Substitutions in a nanobody modeled against a Sinocyclocheilus C-type lectin domain-containing protein

Target, the C-type lectin domain-containing protein from Sinocyclocheilus: VEFLSLSLCRKVELMVTDNCMSLMCVAFSQLRVSNKYVFVPEKVNWRDAQTYCRQHYTDIATVNNQQDNDNVLKTLANENGWIGLYRTSGTTPLIWSDGSKFTYADWEPGQPSNNNNIQWCVNIYEKHWNDQECYFKFPFVCHLELKVQFTQK

Starting nanobody, numbered sequentially like the target: QVQLQESGGGLVQAGGSLRLSCAASGSTSSIDYMGWYRQAPGKEREQVAGIFSDGDTDYADSVKGRFTISRDNDTVYLQMNSLKPEDTAVYYCAAVRFRRGPSGDNDYYWGQGTQVTVSS

This is the structural model for those sequences.
């Protein structure tokens, strides 16, 4: 099962054969719903989490729908963690780090509160979304895409 | 249920130093983070420095290397060196209890603020 990691499917199968890619990618798809997202257990502030995700993966996690949210929650495995939703001032709308349109949310009741206009970043806390000060330190979730990515052959 | 008393503000020349103090009293055993925030006229309040209950610290980029936060029991200090006119603001101490459970939010307890004025 671990031989079927998404990383191997992304790179090796695209370079080898269509048959290998087809079989391994289907297996990886079935086993890897949670592998679109990556949990990083190191507690850091939101901006450092964003920087890490952009350096090592695609970006800090974007959540566009219920299925994405379920996958992020599985990836977190009951841990709390930063996601890619933030604002640039106390009064501007929340936006995704990757530029995705903000349409879906799973707010904890009463959130976002933006207490004192200083809670500009968003984490998942006990399975629901909550705004927090960007300087607080949490683990985080990165978004992983297959960018290597389809060198189409 | 948490009371904060700030002291140590004042007028100082650029390049000078000040030390702010924030004494917490009341139900302090559940405080997860204590920090200094500042607000200049016409600007949004911003984090300056903070210290977590485990002793870890964090600093705004604009003050790294110049300011040092420390804690002694329930009193938090901010040593401010190499002060610049842009550091002029009201400085607020806050104690933060992180949210507990799905229906909670952070509890913030704020001091009254102390003015720091840095003349050029």
């Amino acid at each position: 099962v671990e031989f079927l990691s998404l990383s191997l499917c992304r790179k090796v199968e695209l370079m080898v054969t269509d048959n290998c890619m087809s079989l391994m990618c289907v297996a990886f798809s079935q086993l890897r719903v949670s592998n679109k997202y990556v949990f990083v257990p190191e507690k850091v502030n939101w901006r450092d989490a964003q920087t890490y995700c952009r350096q090592h993966y695609t970006d800090i996690a974007t959540v566009n729908n219920q299925q994405d949210n379920d996958n992020v929650l599985k990836t977190l495995a009951n841990e709390n963690g930063w996601i890619g939703l933030y604002r640039t001032s106390g009064t501007t709308p929340l936006i995704w780090s990757d530029g995705s349109k903000f349409t879906y949310a799973d707010w904890e009741p009463g959130q976002p509160s933006n207490n004192n206009n200083i809670q500009w970043c968003v984490n998942i806390y006990e399975k629901h979304w909550n705004d927090q000060e960007c300087y607080f330190k949490f683990p985080f979730v990165c978004h992983l895409e297959l960018k290597v990515q389809f060198t189409q052959k | 249920q948490v009371q904060l008393q700030e002291s140590g503000g004042g007028l100082v020349q650029a390049g000078g130093s000040l030390r702010l103090s924030c004494a917490a009293s009341g139900s302090t055993s559940s405080i997860d983070y204590m920090g200094w925030y500042r607000q200049a006229p016409g600007k949004e309040r911003e984090q300056v420095a903070g210290i977590f209950s485990d002793g870890d610290t964090d600093y705004a980029d604009s003050v790294k290397g110049r300011f040092t936060i420390s804690r002694d029991n329930d009193t938090v200090y901010l040593q401010m060196n190499s002060l610049k006119p842009e550091d002029t603001a009201v400085y607020y101490c806050a104690a933060v209890r992180f949210r507990r459970g799905p229906s909670g939010d952070n509890d913030y307890y704020w001091g009254q603020g102390t003015q720091v004025t840095v003349s050029s």

All structures and binding outcomes are predicted from models of the complex, and none is measured.

The starting nanobody is the first baseline. Round 1 substitutes Y to M at position 33 (CDR1), D to F at 58 (CDR2) and F to K at 98 (CDR3). Y33 and F98 pack on target F136, while D58 grazes target N45 and Y135. Engineered into the baseline, the substitutions are predicted to preserve binding, and are not kept. M33 and F58 rest on target Y135, and K98 on F136 and F138. Framework Y37 loses target E133, so gains and losses may cancel.

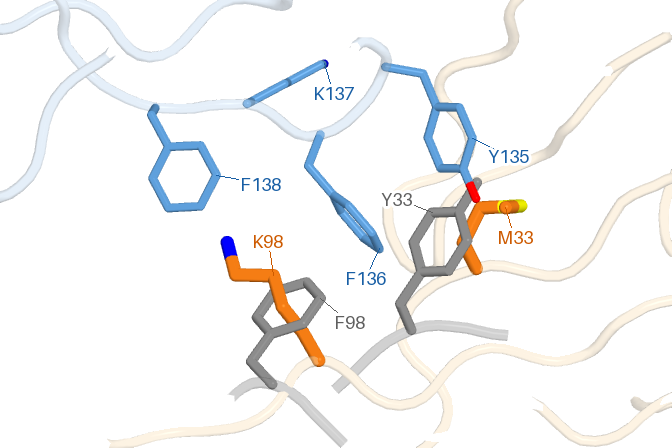
F98K and Y33M with target Y135, F136, K137 and F138, showing old side chains in gray, new ones in orange and target residues in blue. Here and below, any dashes link polar atoms that lie close in one sampled model; the discussion ignores those that don't recur across predictions.

Round 2 substitutes D to Y at position 58, F to L at 98 and P to Y at 102 (CDR3). D58 lies loosely by target Y135, F98 covers F136, and P102 brushes E108 and E126. Once these are made, the modeled interaction is about as strong as in the baseline, which stays. Y58 packs on target Y135 and L98 keeps F136, but Y102 finds no steady partner.

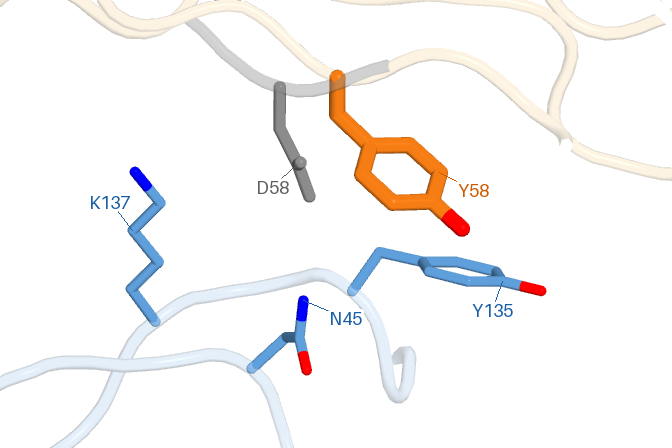
D58Y with target N45, Y135 and K137.

Round 3 substitutes S to L at position 103 and D to T at 105, both in CDR3. S103 skims target E108, and D105 hydrogen-bonds to target S113 and N115. Predicted binding is greatly weakened relative to the baseline, and the pair is dropped. No reliable pose emerges. Leucine may suit these polar surroundings poorly, or threonine may miss the aspartate's partners.

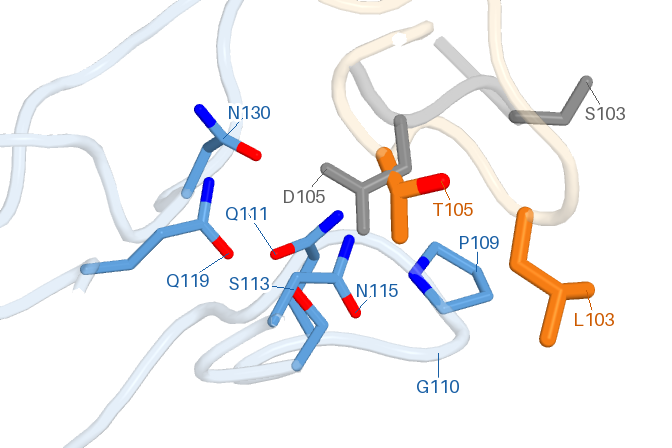
D105T and S103L with target residues including Q111, S113 and N115.

Round 4 substitutes Y to M at position 33 and D to N at 105, altering the contacts with target F136 and with S113 and N115, respectively. Introduced into the baseline, the pair loosens predicted binding and is discarded. The placement is uncertain, so contacts cannot explain the loss.

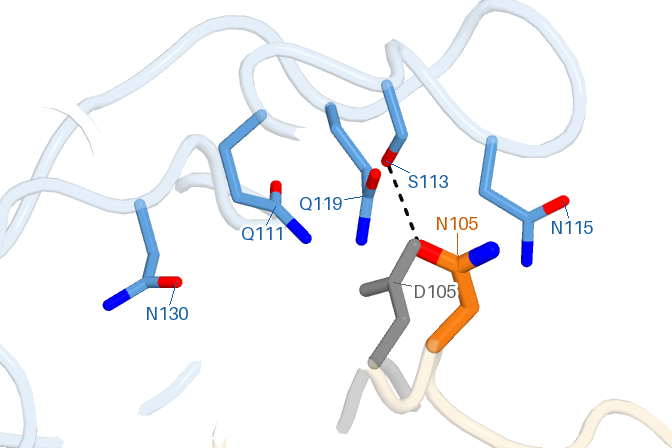
D105N with target Q111, S113, N115, Q119 and N130.

Round 5 substitutes F to W at position 52 (CDR2) and D to N at 105. F52 lies against target F136 and K137, and D105 bonds to S113 and N115. With both made, the computed interaction is strengthened, giving a new baseline. W52 keeps the same partners, N105 hydrogen-bonds to target Q111, and binder R99 gains a salt bridge to E126. The larger ring and shifted loop may both contribute. N105 also appears in round 4, so its effect cannot be judged apart from its companions.

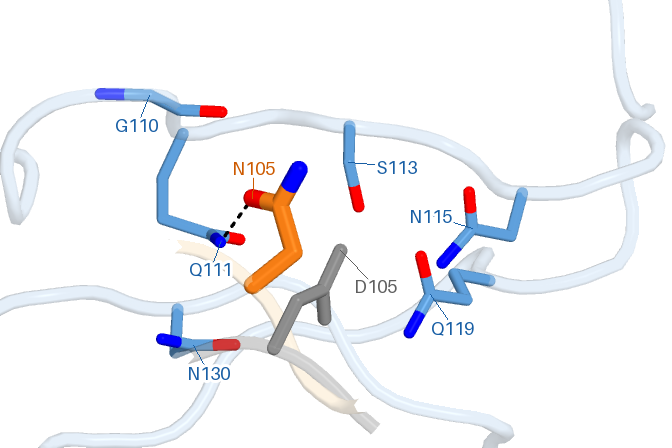
D105N with target residues including Q111, S113 and N115.

Round 6 substitutes F to I at position 98 and G to V at 104 (CDR3). F98 now packs on target Y125, F136 and F138, while G104 lightly touches E108, P109 and Q111. The prediction is much weaker binding than the baseline, which stands. The model settles on no dependable pose. Valine may crowd the loop or restrict a bend that glycine allows, though either substitution could be responsible.

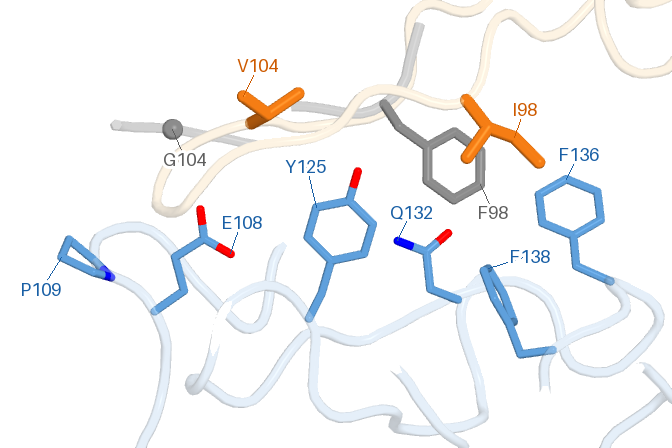
F98I and G104V with target E108, P109, Y125, Q132, F136 and F138.

Round 7 substitutes Y to F at position 33 and F to R at 98, two residues that share target F136. Built into the baseline, the pair is predicted to loosen binding sharply and is set aside. No convincing complex forms. Arginine among the target's rings is a possible cause, although round 1 tolerates lysine there.

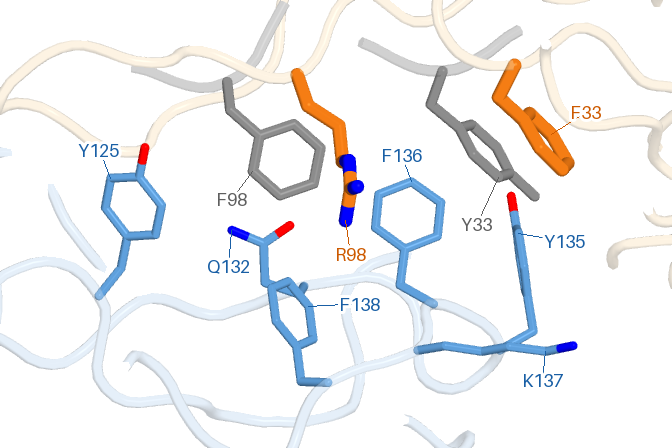
F98R and Y33F with target residues including Y125, F136 and F138.

Round 8 substitutes Y to K at position 33 and F to I at 98, again the rings on target F136. After these changes, the modeled interaction is preserved, and the baseline is unchanged. Both new side chains still pack on F136, presumably through their aliphatic carbons, although binder R99 loses its salt bridge to E126. Tolerance of I98 here points toward V104 as the difficulty in round 6.

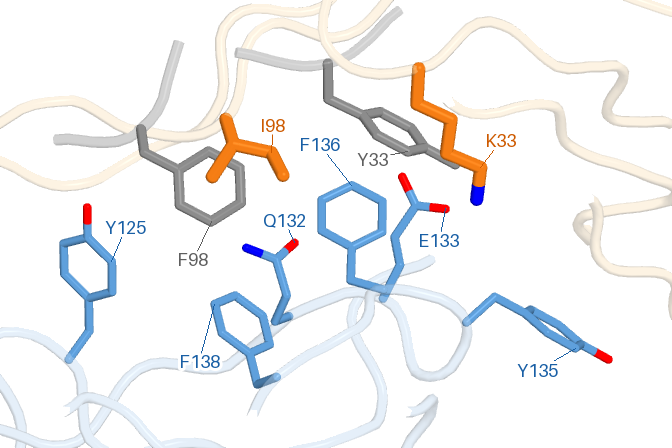
F98I and Y33K with target residues including Y125, F136 and F138.

Round 9 substitutes G to D at position 101 (CDR3) and N to R at 105. The G101 backbone hydrogen-bonds to target E126, and N105 to Q111. Computed binding is weakened relative to the baseline, and neither is retained. Both bonds give way to glancing contacts. D101 also brings a negative charge near target E126, which may repel it.

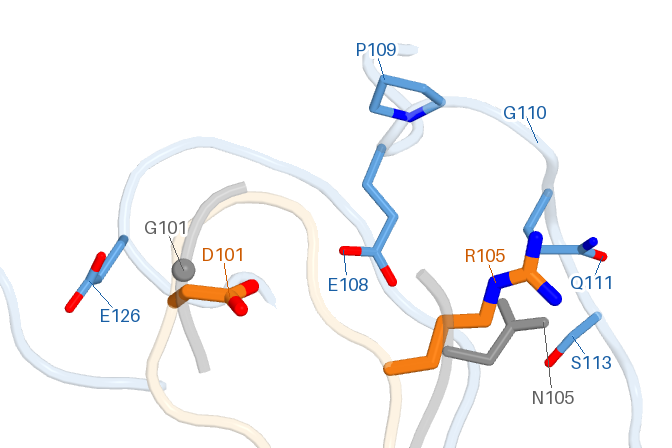
N105R and G101D with target residues including Q111, S113 and E126.

Round 10 substitutes D to Y at position 58, R to F at 99 and N to P at 106, the latter two in CDR3. D58 grazes target Y135 and K137, R99 contacts Y125 and forms salt bridges with E108 and E126, and N106 hydrogen-bonds to Q132. Engineered into the baseline, the set tightens predicted binding and is carried forward. Y58 packs on target Y135, F99 on N80, Y125 and F138, and P106 on Q132. Binder S103 gains a hydrogen bond to E108. Aromatic packing may outweigh the lost salt bridges, and proline may stiffen the loop, but the effects are not separated.

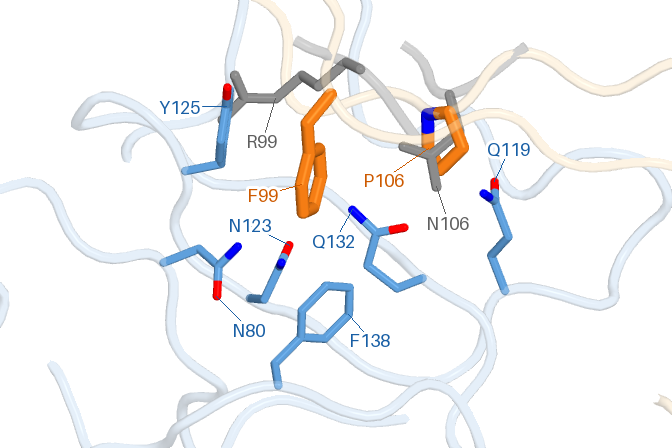
R99F and N106P, superposed, with target N80, Q119, N123, Y125, Q132 and F138.

Round 11 substitutes Y to W at position 33, F to M at 99 and G to W at 101. Y33 rests on target F136, F99 on N80, Y125 and F138, and the G101 backbone bonds to Y125. Once these are made, the predicted interaction is severely undermined, and the baseline holds. With no trustworthy pose, crowding by the tryptophans and loss of the F99 ring remain conjectures.

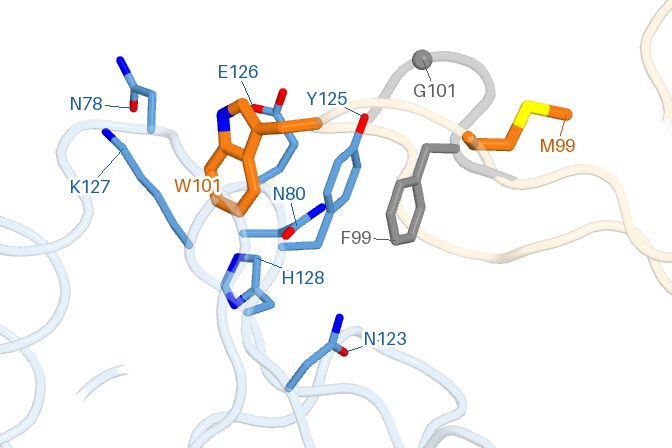
G101W and F99M, superposed, with target residues including N80, Y125 and E126.

Round 12 substitutes Y to F at position 33 and W back to F at 52. Both old residues pack on target F136, and W52 also on K137. Predicted binding is improved relative to the baseline, and both are adopted. Each phenylalanine keeps these contacts and adds target Y135, while the backbone of binder F98 bonds to Q132. The smaller, nonpolar rings may fit this aromatic patch more closely. The presence of F33 here makes R98 the likelier problem in round 7.

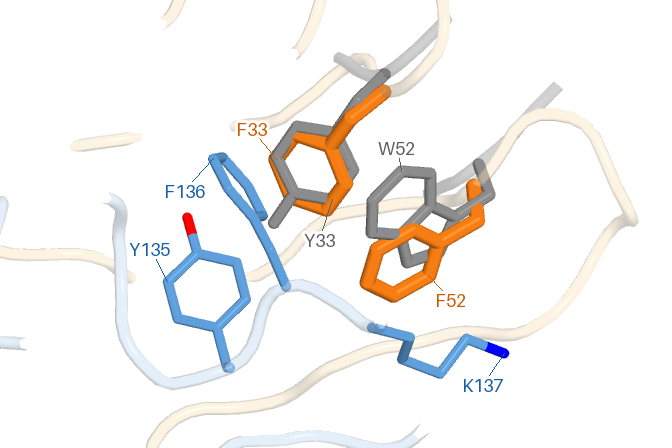
W52F and Y33F with target Y135, F136 and K137.

Round 13 substitutes P to S at position 102, where the proline only brushes target Q111. Placed in the baseline, the substitution is predicted to tighten binding and is kept. S102 itself merely skims target Y125 and E126, but its neighbors recover hydrogen bonds lost in round 12: the G101 backbone to Y125, and S103 and the G104 backbone to E108. Removing the proline probably lets the loop settle against the target.

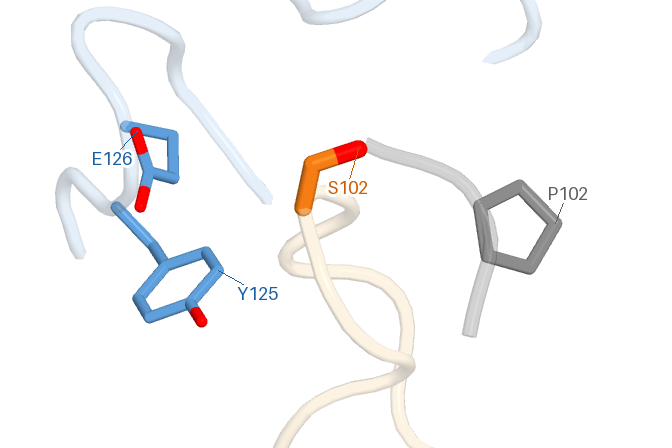
P102S, superposed, with target Y125 and E126.

Round 14 substitutes F to L at position 98 and S to T at 102. F98 packs on target F136 and F138 and bonds to Q132 through its backbone, while S102 has only light contacts. With the pair in place, the computed interaction is undermined, and the baseline remains. L98 retains the packing but no longer shows the backbone bond, and T102 stays peripheral. Since round 2 tolerates leucine, the cost may reflect the changed loop context or the branched threonine.

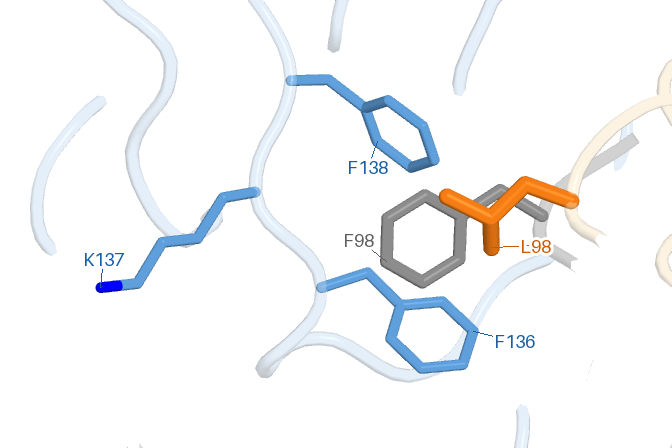
F98L with target F136, K137 and F138.

Round 15 substitutes Y back to D at position 58 and F back to R at 99. Y58 lies on target Y135, and F99 on N80, Y125 and F138. Predicted binding is far weaker than the baseline, and the reversions are dropped. D58 still touches target Y135 and bonds to N45, but R99 holds only a backbone bond to Y125, without its earlier salt bridges. Framework Q47 also loses its bonds to target I118 and E133. At least one of the two rings thus appears important.

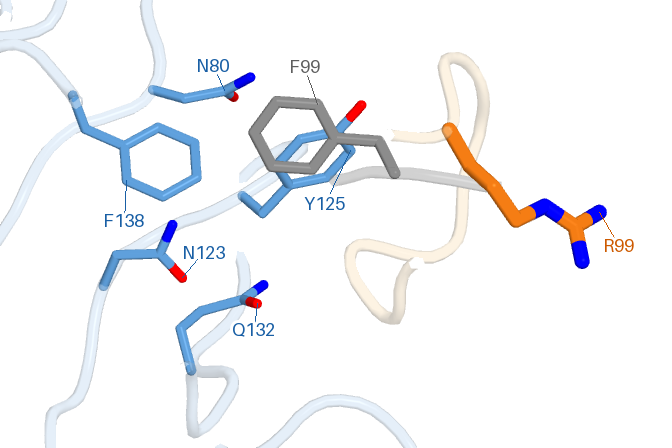
F99R with target N80, N123, Y125, Q132 and F138.

Round 16 substitutes D to Y at position 56 (CDR2), Y to E at 58 and V to F at 96 (CDR3). D56 forms a salt bridge with target K137, Y58 packs on Y135, and V96 on F136. Engineered into the baseline, the set greatly loosens predicted binding and is not kept. No firm pose results. The lost charge pair, the lost ring and crowding at F136 are all plausible causes.

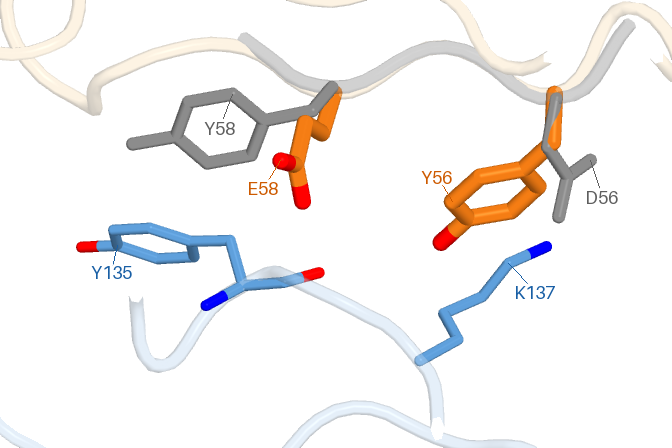
Y58E and D56Y, superposed, with target Y135 and K137.

Round 17 substitutes G to V at position 104, whose backbone hydrogen-bonds to target E108 and Q132. Once it is made, the modeled interaction is heavily undermined, and the baseline stands. As in round 6, no reliable pose is found, and here valine alone is responsible. The loop probably needs glycine's small size or backbone freedom to lie this close.

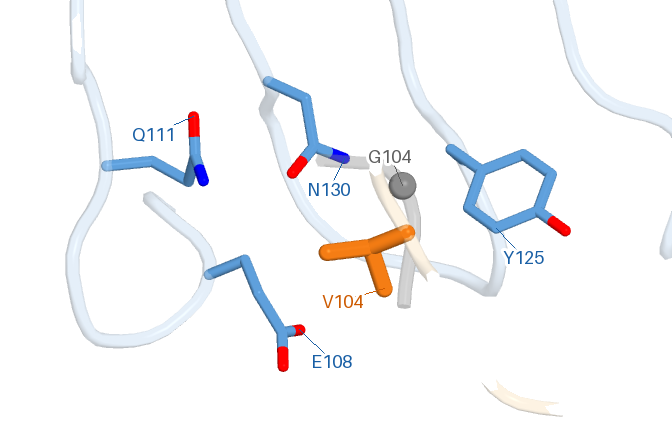
G104V with target E108, Q111, Y125 and N130.

The best design is that of round 13, with a confidently modeled interface and predicted binding far better than the start. It differs by F33, Y58, F99, S102, N105 and P106.

Final nanobody: QVQLQESGGGLVQAGGSLRLSCAASGSTSSIDFMGWYRQAPGKEREQVAGIFSDGDTYYADSVKGRFTISRDNDTVYLQMNSLKPEDTAVYYCAAVRFFRGSSGNPDYYWGQGTQVTVSS

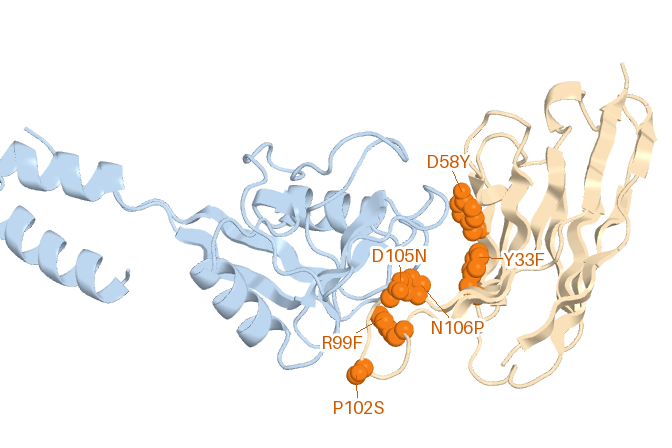
The final complex, with the target in pale blue, the binder in pale orange and side chains that differ from the start as orange spheres.

For this target, the predictions favor aromatic cover of Y135, F136 and F138, supplied by binder F33, F52, Y58 and F98 with V96 alongside, and extended to target Y125 by F99. Positions 33 and 98 tolerate some nonaromatic residues, without predicted gain. Binder D54 and D56 complement target K137, while framework Y37 and Q47 and CDR3 Y108 hydrogen-bond to target E133, although none of these is tested alone. The polar patch around target E108, Q111 and Q132 appears to suit a small-residue loop of G101, S102, S103 and G104, followed by N105 and P106. The clearest things to avoid are valine at 104 and proline at 102. On the weaker evidence of combined substitutions, the predictions also disfavor bulk at 101 or 103, an acid at 101, arginine at 98 or 105, and giving up the rings at 58 and 99.